# Tuning a minibinder against a Phytophthora DNA ligase family protein

The target is an ATP-dependent DNA ligase family profile domain-containing protein from Phytophthora cactorum, and the sequence used may be just one domain of it. The binding site spans a beta strand, the helices beside it and an arginine-rich loop. Every structure and binding effect described here comes from computation, not from measurement.

Target sequence: MLAQLDGNGGVRLATRRLHDIPGFEAVKAALLRMFHESDMTTLTIDGELYLNGISLQTISSIVRSTSISEQVKEKLAFHVFDCFDVNDPQMNFATRYPLLRTFVRSAQSIDGGQRIRRHSL

Starting binder, 68 residues: MRRRRRRRRYFPSLFFFLVPSDEEERYRRAEEYEEFIRRLARELGYRARIKEVWFNGDVLVIEAEFVR

The two are predicted to dock like this:
């Protein structure tokens, strides 16, 4: 699943074959905030949606479904594992991962996000 | 048996989850989501090492390493 700015002030979620994935408006809103805070407007986020309690084999069919309910949304996880920038398509993973990390943490770094006490030491 | 060479592999994984604003409930959700990440890692043949857990407004961010 790919996430990117849609050119209309929103976020597009799509398959790697560029078929739009409907719904997930709360995920899109969170991503839009991250795009805004990071100013990484040409970045495409490569990830996968997981639903707690759903097997990996079932998840791909559900992600493409138009029938995901609001009750399922609260169990949603967006696993982000890579990114691409059309301005530097030859970037290796050692460079891409720090950008991705900054992207998902951007508002936290600026606004003093809260750490949960756990293995932080 | 065709033997694949097995190396210890670390790859970082970033997750974000939407969490409620209620402080008690968001901490409970963080525990659930850490267990979810450990289960996901096991399904992929890894053990999850949780590196950092963080709230950013309505988003919980977890950085993990998947280790074989």
């Amino acid at each position: 699943m790919l996430a990117q700015l849609d050119g209309n002030g929103g976020v597009r979620l799509a398959t790697r074959r560029l078929h739009d994935i409907p719904g997930f408006e709360a995920v899109k809103a969170a991503l839009l905030r991250m795009f805004h805070e990071s100013d990484m407007t040409t970045l495409t986020i490569d990830g996968e949606l997981y639903l707690n309690g759903i097997s990996l084999q079932t998840i791909s069919s559900i992600v493409r479904s138009t029938s995901i309910s609001e009750q399922v949304k609260e169990k949603l996880a967006f696993h982000v594992f890579d990114c691409f920038d059309v301005n530097d398509p030859q970037m290796n993973f050692a460079t891409r991962y720090p950008l991705l990390r900054t992207f998902v943490r951007s508002a936290q770094s600026i606004d003093g996000g809260q750490r949960i006490r756990r293995h932080s030491l | 048996m065709r033997r694949r060479r097995r190396r210890r592999r670390y790859f970082p994984s970033l997750f974000f989850f939407l969490v409620p604003s209620d402080e008690e409930e968001r901490y409970r959700r963080a525990e659930e989501y850490e267990e979810f990440i450990r289960r996901l890692a096991r399904e992929l043949g890894y053990r999850a090492r949780i590196k950092e857990v963080w709230f950013n407004g309505d988003v919980l961010v977890i950085e993990a390493e998947f280790v074989r």

The binder meets the target with three strands and a helix. Its first strand pairs backbone to backbone with the target's Phe78 and Val80, and its second with the target's Gln114 and Ile116. All mutations are in the binder, and each variant is made from and compared with the running best, initially the starting design.

## The binder's strands and leading loop

If the binder carried p.Glu52Phe, would its binding to the target get stronger? No, it is predicted to weaken instead. Glu52, on the binder's second strand, forms salt bridges with the target's Arg105 and Arg115. With phenylalanine there, the binder has no reliable placement. A neutral ring cannot balance those positive charges, which probably explains the loss. The starting design stays.

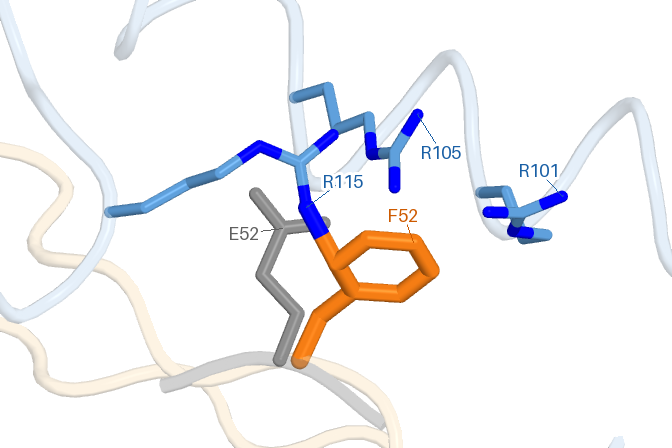
Binder p.Glu52Phe near the target's Arg101, Arg105 and Arg115, with the old side chain gray, the new one orange and target residues blue. In every panel, a dashed line is a polar contact in that particular model; the text goes by what most predictions agree on, which may be fewer bonds.

True or false: the variant with p.Pro12Ile and p.Glu52Tyr binds less tightly than the running best does. True, it is predicted to bind less tightly. Pro12, on the binder's first strand, rests against the target's Phe93 and Tyr97, but the variant's position is too uncertain to show whether isoleucine does likewise. Tyrosine again removes the charge at 52, though the blame cannot be divided between the mutations. Neither is kept.

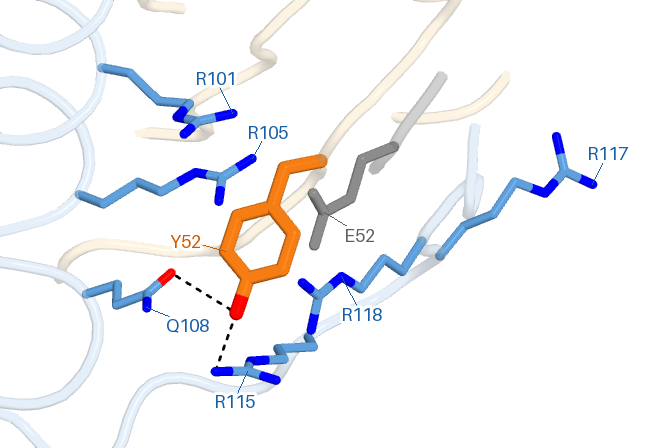
Binder p.Glu52Tyr with the target's Arg105, Gln108, Arg115 and neighbouring arginines.

Does binding survive p.Arg4Pro and p.Leu18Pro intact? Yes, and it is predicted to improve. Binder position 4, in the leading loop, has no lasting target contact before or after. On the first strand, Leu18 touches the target's Ala26 and Val27, whereas Pro18 touches its Val27 and Glu74. Elsewhere, binder Val59 now meets target Ala26 and binder Glu63 gains a salt bridge to target Arg105, while hydrogen bonds to the target's Asn52 and Tyr97 disappear. Proline restricts the backbone and may help seat the binder differently, but neither mutation can be credited alone. Both are carried forward.

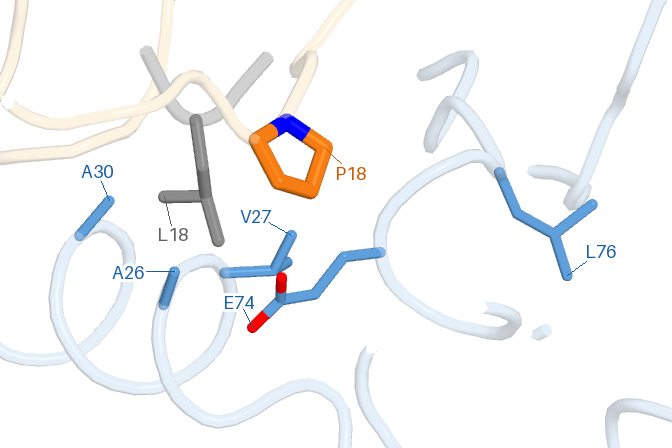
Binder p.Leu18Pro beside the target's Ala26, Val27 and Glu74.

Is this a worse binder after p.Pro12Arg and p.Phe55Tyr than the running best is? Yes, it is predicted to bind far worse. Binder Pro12 lies against the target's Phe93 and Tyr97, and Phe55, on the second strand, against the target's Ile116. The variant finds no convincing pose. Both mutations add polarity at nonpolar contacts, but their effects cannot be separated, and both are dropped.

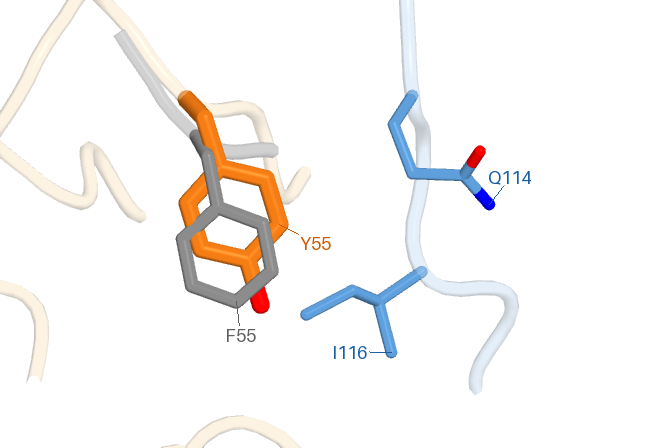
Binder p.Phe55Tyr, laid onto the earlier design's pose, with the target's Gln114 and Ile116.

## The first strand and the target's helices

Would p.Leu14Phe make binding stronger? Yes, it is predicted to become much stronger. Binder Leu14 shares a backbone hydrogen bond with the target's Val80, and nestles against that residue and the target's Leu100 and Val104. Phenylalanine keeps the hydrogen bond and the latter two contacts, and reaches the target's Tyr97 and Arg101 too. The larger ring seems to fill this mostly hydrophobic space better, even though binder Lys51 now sits near the like charge of target Arg101. This variant becomes the running best.

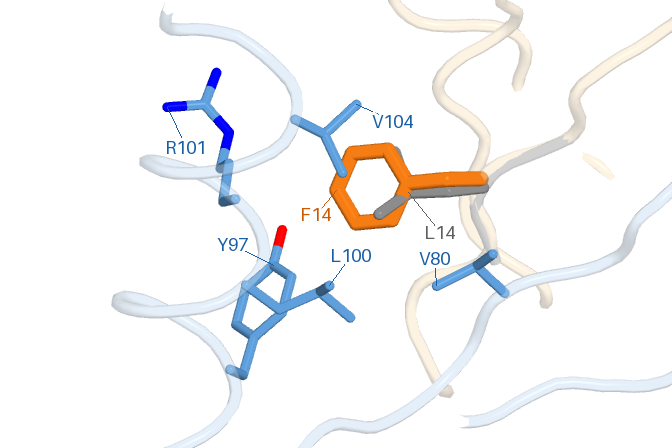
Binder p.Leu14Phe among the target's Val80, Tyr97, Leu100, Arg101 and Val104.

True or false: the variant with p.Phe14Asn and p.Asn56Asp binds less tightly than the running best does. True, it is predicted to bind far less tightly. The binder gives up the ring lying against the target's Leu100 and Val104, and also alters second-strand Asn56, which touches the target's Ala30 and hydrogen-bonds to its Arg33. No dependable pose emerges. A small polar residue in the hydrophobic space at 14 is the likelier cause, although this pair alone cannot establish that. Neither mutation is kept.

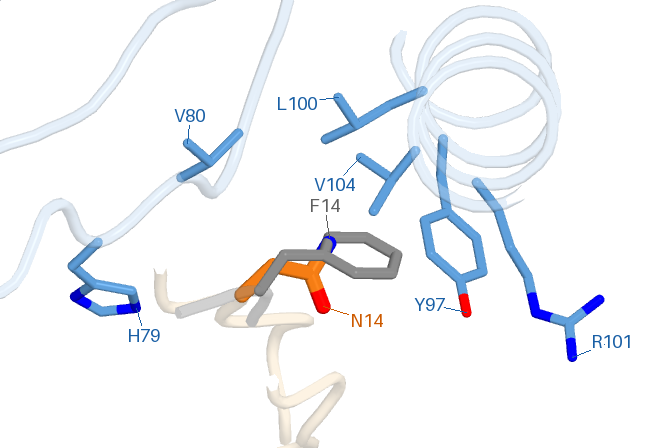
Binder p.Phe14Asn, laid onto the earlier design's pose, with the target's Val80, Tyr97, Leu100 and Val104.

Does binding survive p.Phe16Leu intact? Yes, the prediction is essentially unchanged. Binder Phe16, on the first strand, contacts the target's Leu31, Met34, Phe78, Val80 and Val104. Leucine retains Leu31 and Phe78, along with the backbone hydrogen bond to Phe78. Meanwhile, binder Glu34 gains a salt bridge and binder Val53 a backbone hydrogen bond, both to target Arg117, which may offset the lost packing. With no clear gain, Phe16 stays.

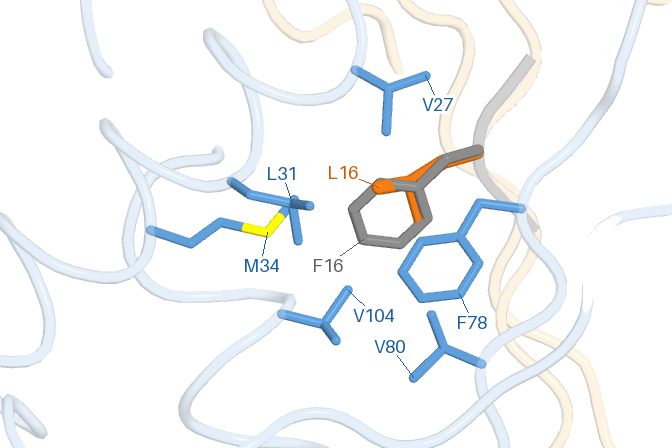
Binder p.Phe16Leu among the target's Leu31, Met34, Phe78, Val80 and Val104.

## The second and third strands

Is this a worse binder after p.Phe55Arg than the running best is? No, it is predicted to bind better. Binder Phe55 lies against the target's Gln114 and Ile116 and makes a backbone hydrogen bond to Gln114. Arginine only grazes the target's Asp111 and Ile116, so the local contacts do not explain the improvement. The benefit may arise farther away, where the binder's Pro4 and Phe11 now meet the target's Phe81, and binder Tyr10 meets target Tyr97, although binder Pro18 leaves target Val27. The mutation is carried forward.

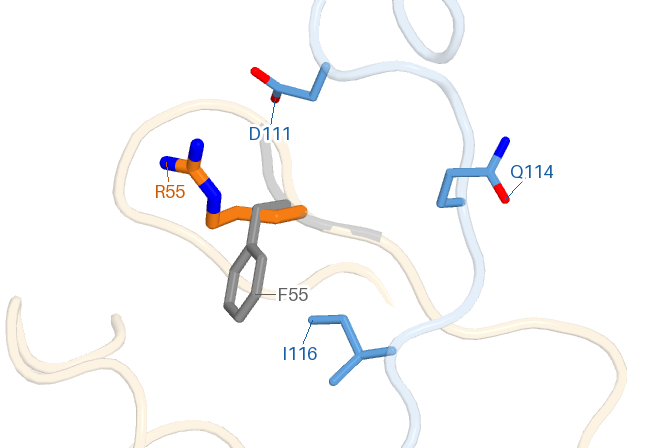
Binder p.Phe55Arg near the target's Asp111, Gln114 and Ile116.

If the binder carried p.Glu65Ile, would it hold the target more strongly? No, the computed binding weakens instead. Glu65, on the binder's third strand, hydrogen-bonds to the target's Tyr97. Isoleucine has no side-chain group to accept that bond and scarcely reaches the ring, so it appears to give up a polar contact for little packing. Glu65 is retained.

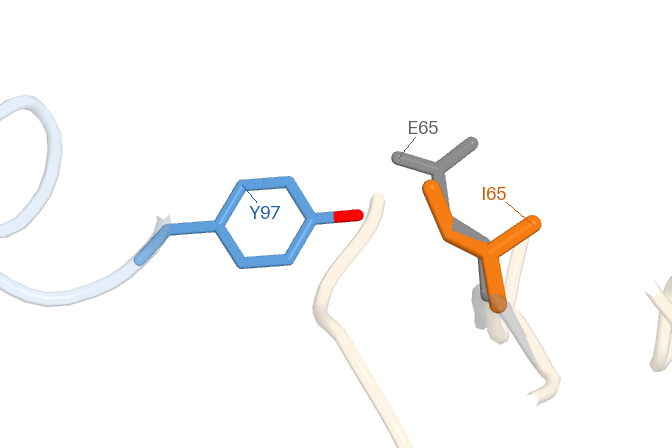
Binder p.Glu65Ile beside the target's Tyr97.

True or false: the p.Glu52Leu variant binds less tightly than the running best does. True, its predicted binding is weaker. In the running best, binder Glu52 forms a salt bridge with the target's Arg105 and a hydrogen bond with its Gln108. Leucine can make neither and only brushes both residues. The binder's Trp54 also loses contact with target Arg105, and its Phe16 with target Val104. As with the aromatic replacements, the missing carboxylate is the probable cause. The mutation is dropped.

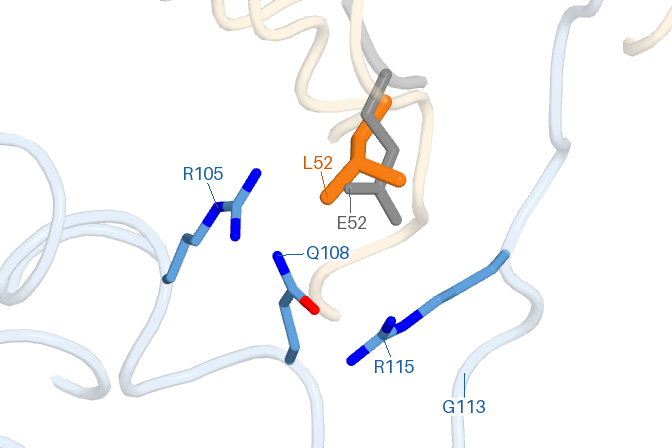
Binder p.Glu52Leu facing the target's Arg105, Gln108 and Arg115.

Does binding survive p.Glu52Lys intact? No, it is predicted to weaken greatly. Lysine replaces the binder's negative partner for target Arg105 with a positive charge, and the complex has no well-defined arrangement. Repulsion from the target's arginines plausibly adds to the cost of losing the salt bridge. Glu52 stays.

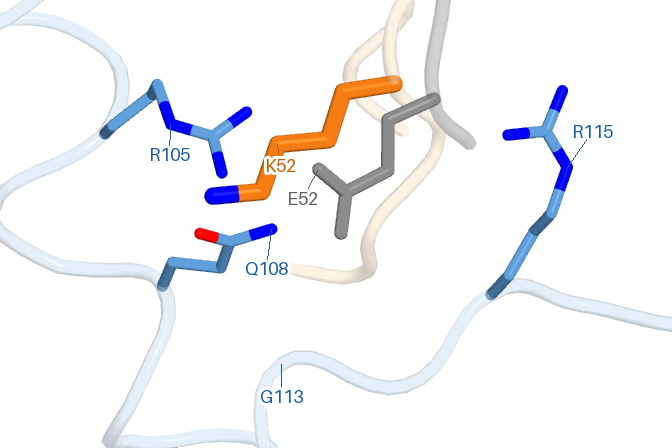
Binder p.Glu52Lys, laid onto the earlier design's pose, with the target's Arg105, Gln108 and Arg115.

## Along the paired strands and the binder's helix

Is this a worse binder after p.Arg2Glu and p.Phe15Glu than the running best is? Yes, it is expected to bind far worse. Arg2, in the binder's leading loop, has no consistent target contact, while first-strand Phe15 lies against the target's His79. The variant cannot be placed with confidence. Exchanging that ring for a charge, in the middle of the paired strand, is the more plausible cause, but neither mutation is tested alone. Both are discarded.

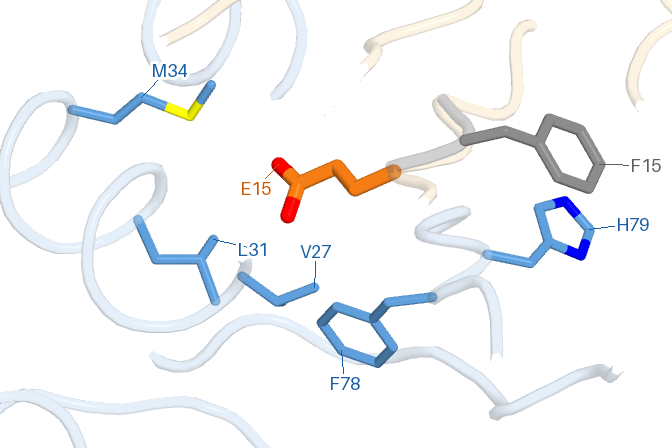
Binder p.Phe15Glu, laid onto the earlier design's pose, with the target's Phe78 and His79.

Would p.Glu31Trp together with p.Glu52Ser strengthen binding? No, predicted binding becomes much weaker instead. Glu31, on the binder's helix, forms a salt bridge with the target's Arg118, as binder Glu52 does with target Arg105. Neither replacement carries a charge, and no trustworthy pose results. Losing both bridges probably matters, though the share of each is unknown. The running best stands.

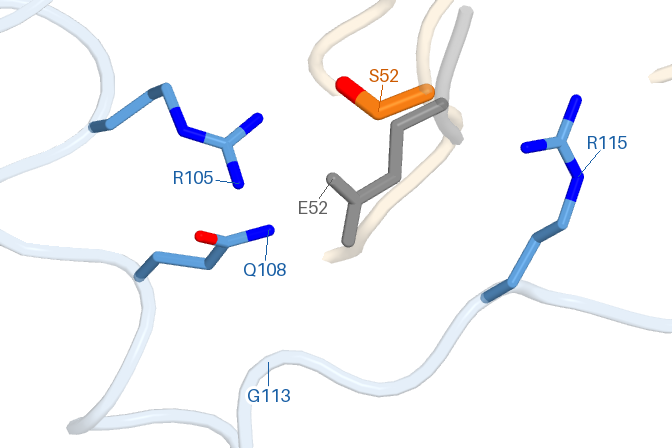
Binder p.Glu52Ser, laid onto the earlier design's pose, with the target's Arg105, Gln108 and Arg115.

True or false: the p.Asn56Asp variant binds less tightly than the running best does. False; predicted binding is roughly equal. Binder Asn56 touches the target's Ala30 and hydrogen-bonds to its Arg33. Aspartate forms a salt bridge and a backbone hydrogen bond with that arginine, but the Ala30 contact goes, as does the one between binder Phe16 and target Val104. The gains and losses seem to cancel, and Asn56 stays. This tolerance points to p.Phe14Asn as the main problem in the earlier pair, though the background now differs.

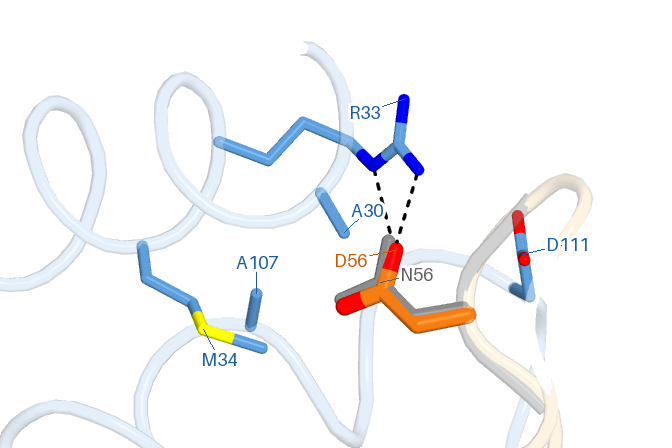
Binder p.Asn56Asp next to the target's Ala30 and Arg33.

Does binding survive p.Val53Asn intact? Yes, the modelled binding is about the same. Val53, on the binder's second strand, rests on the target's Ile116 and pairs with it backbone to backbone. Asparagine also rests on Ile116 and hydrogen-bonds to its backbone, which may be why a polar residue is tolerated here. The mutation is not adopted.

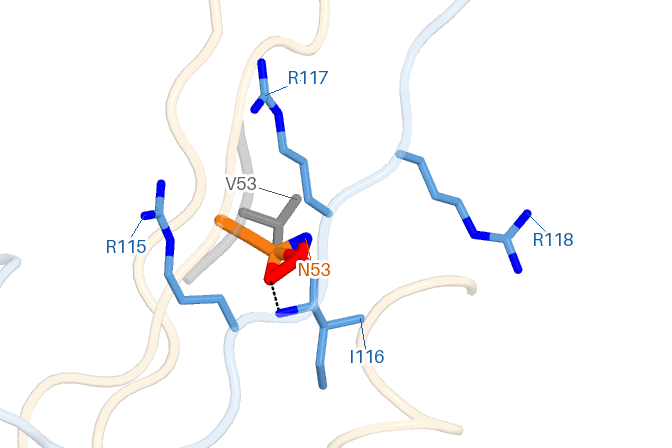
Binder p.Val53Asn along the target's Arg115, Ile116 and Arg117.

Is this a worse binder after p.Phe14Leu than the running best is? Yes, it is predicted to bind far worse. Leucine keeps the backbone hydrogen bond to the target's Val80 and touches its Val80, Leu100 and Val104, but no longer reaches its Arg101. Binder Phe11 also loses target Phe93, and binder Phe16 loses target Val104. This reversal supports the idea that the larger ring fills the space and steadies neighbouring contacts. Phe14 stays.

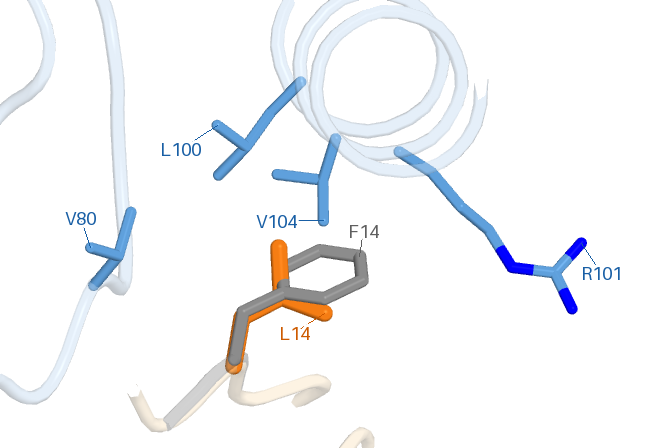
Binder p.Phe14Leu among the target's Val80, Leu100, Arg101 and Val104.

## The whole interface

The best design overall carries p.Arg4Pro, p.Leu14Phe, p.Leu18Pro and p.Phe55Arg. It is predicted to bind far better than the starting design, with a confidently modelled interface.

Its sequence: MRRPRRRRRYFPSFFFFPVPSDEEERYRRAEEYEEFIRRLARELGYRARIKEVWRNGDVLVIEAEFVR

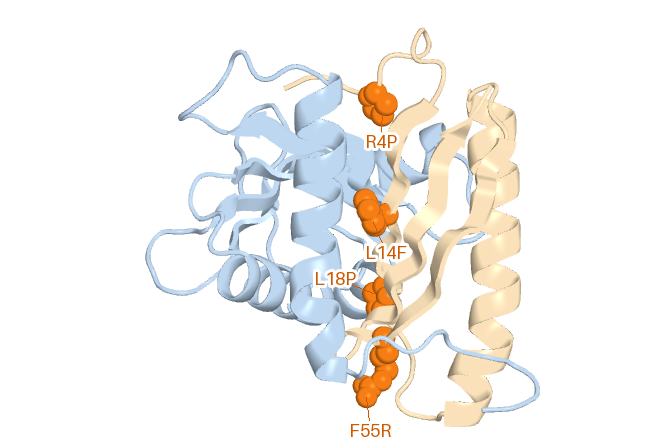
The whole final complex, with the target pale blue, the binder pale orange and side chains that differ from the start as orange spheres.

The predictions favor a binder whose first strand pairs with the target's Phe78 and Val80 and presents large hydrophobic side chains. The clearest preference is for phenylalanine at binder position 14, against the target's Leu100, Arg101 and Val104. Binder position 16 accepts phenylalanine or leucine. Binder Pro12 and Phe15 look worth preserving, though they are changed only in pairs.

On the polar side, the predictions favor glutamate at binder position 52, facing target Arg105, and a hydrogen-bond acceptor at 65, facing target Tyr97. Binder Glu31, facing target Arg118, may also contribute. Binder positions 53 and 56 tolerate the polar replacements tried. Arginine is preferred to phenylalanine at 55, and prolines at 4 and 18 help as a pair, both for unclear reasons. The changes to avoid are a smaller or polar residue at 14, a hydrophobic replacement at 65, and loss of the negative charge at 52, especially its reversal.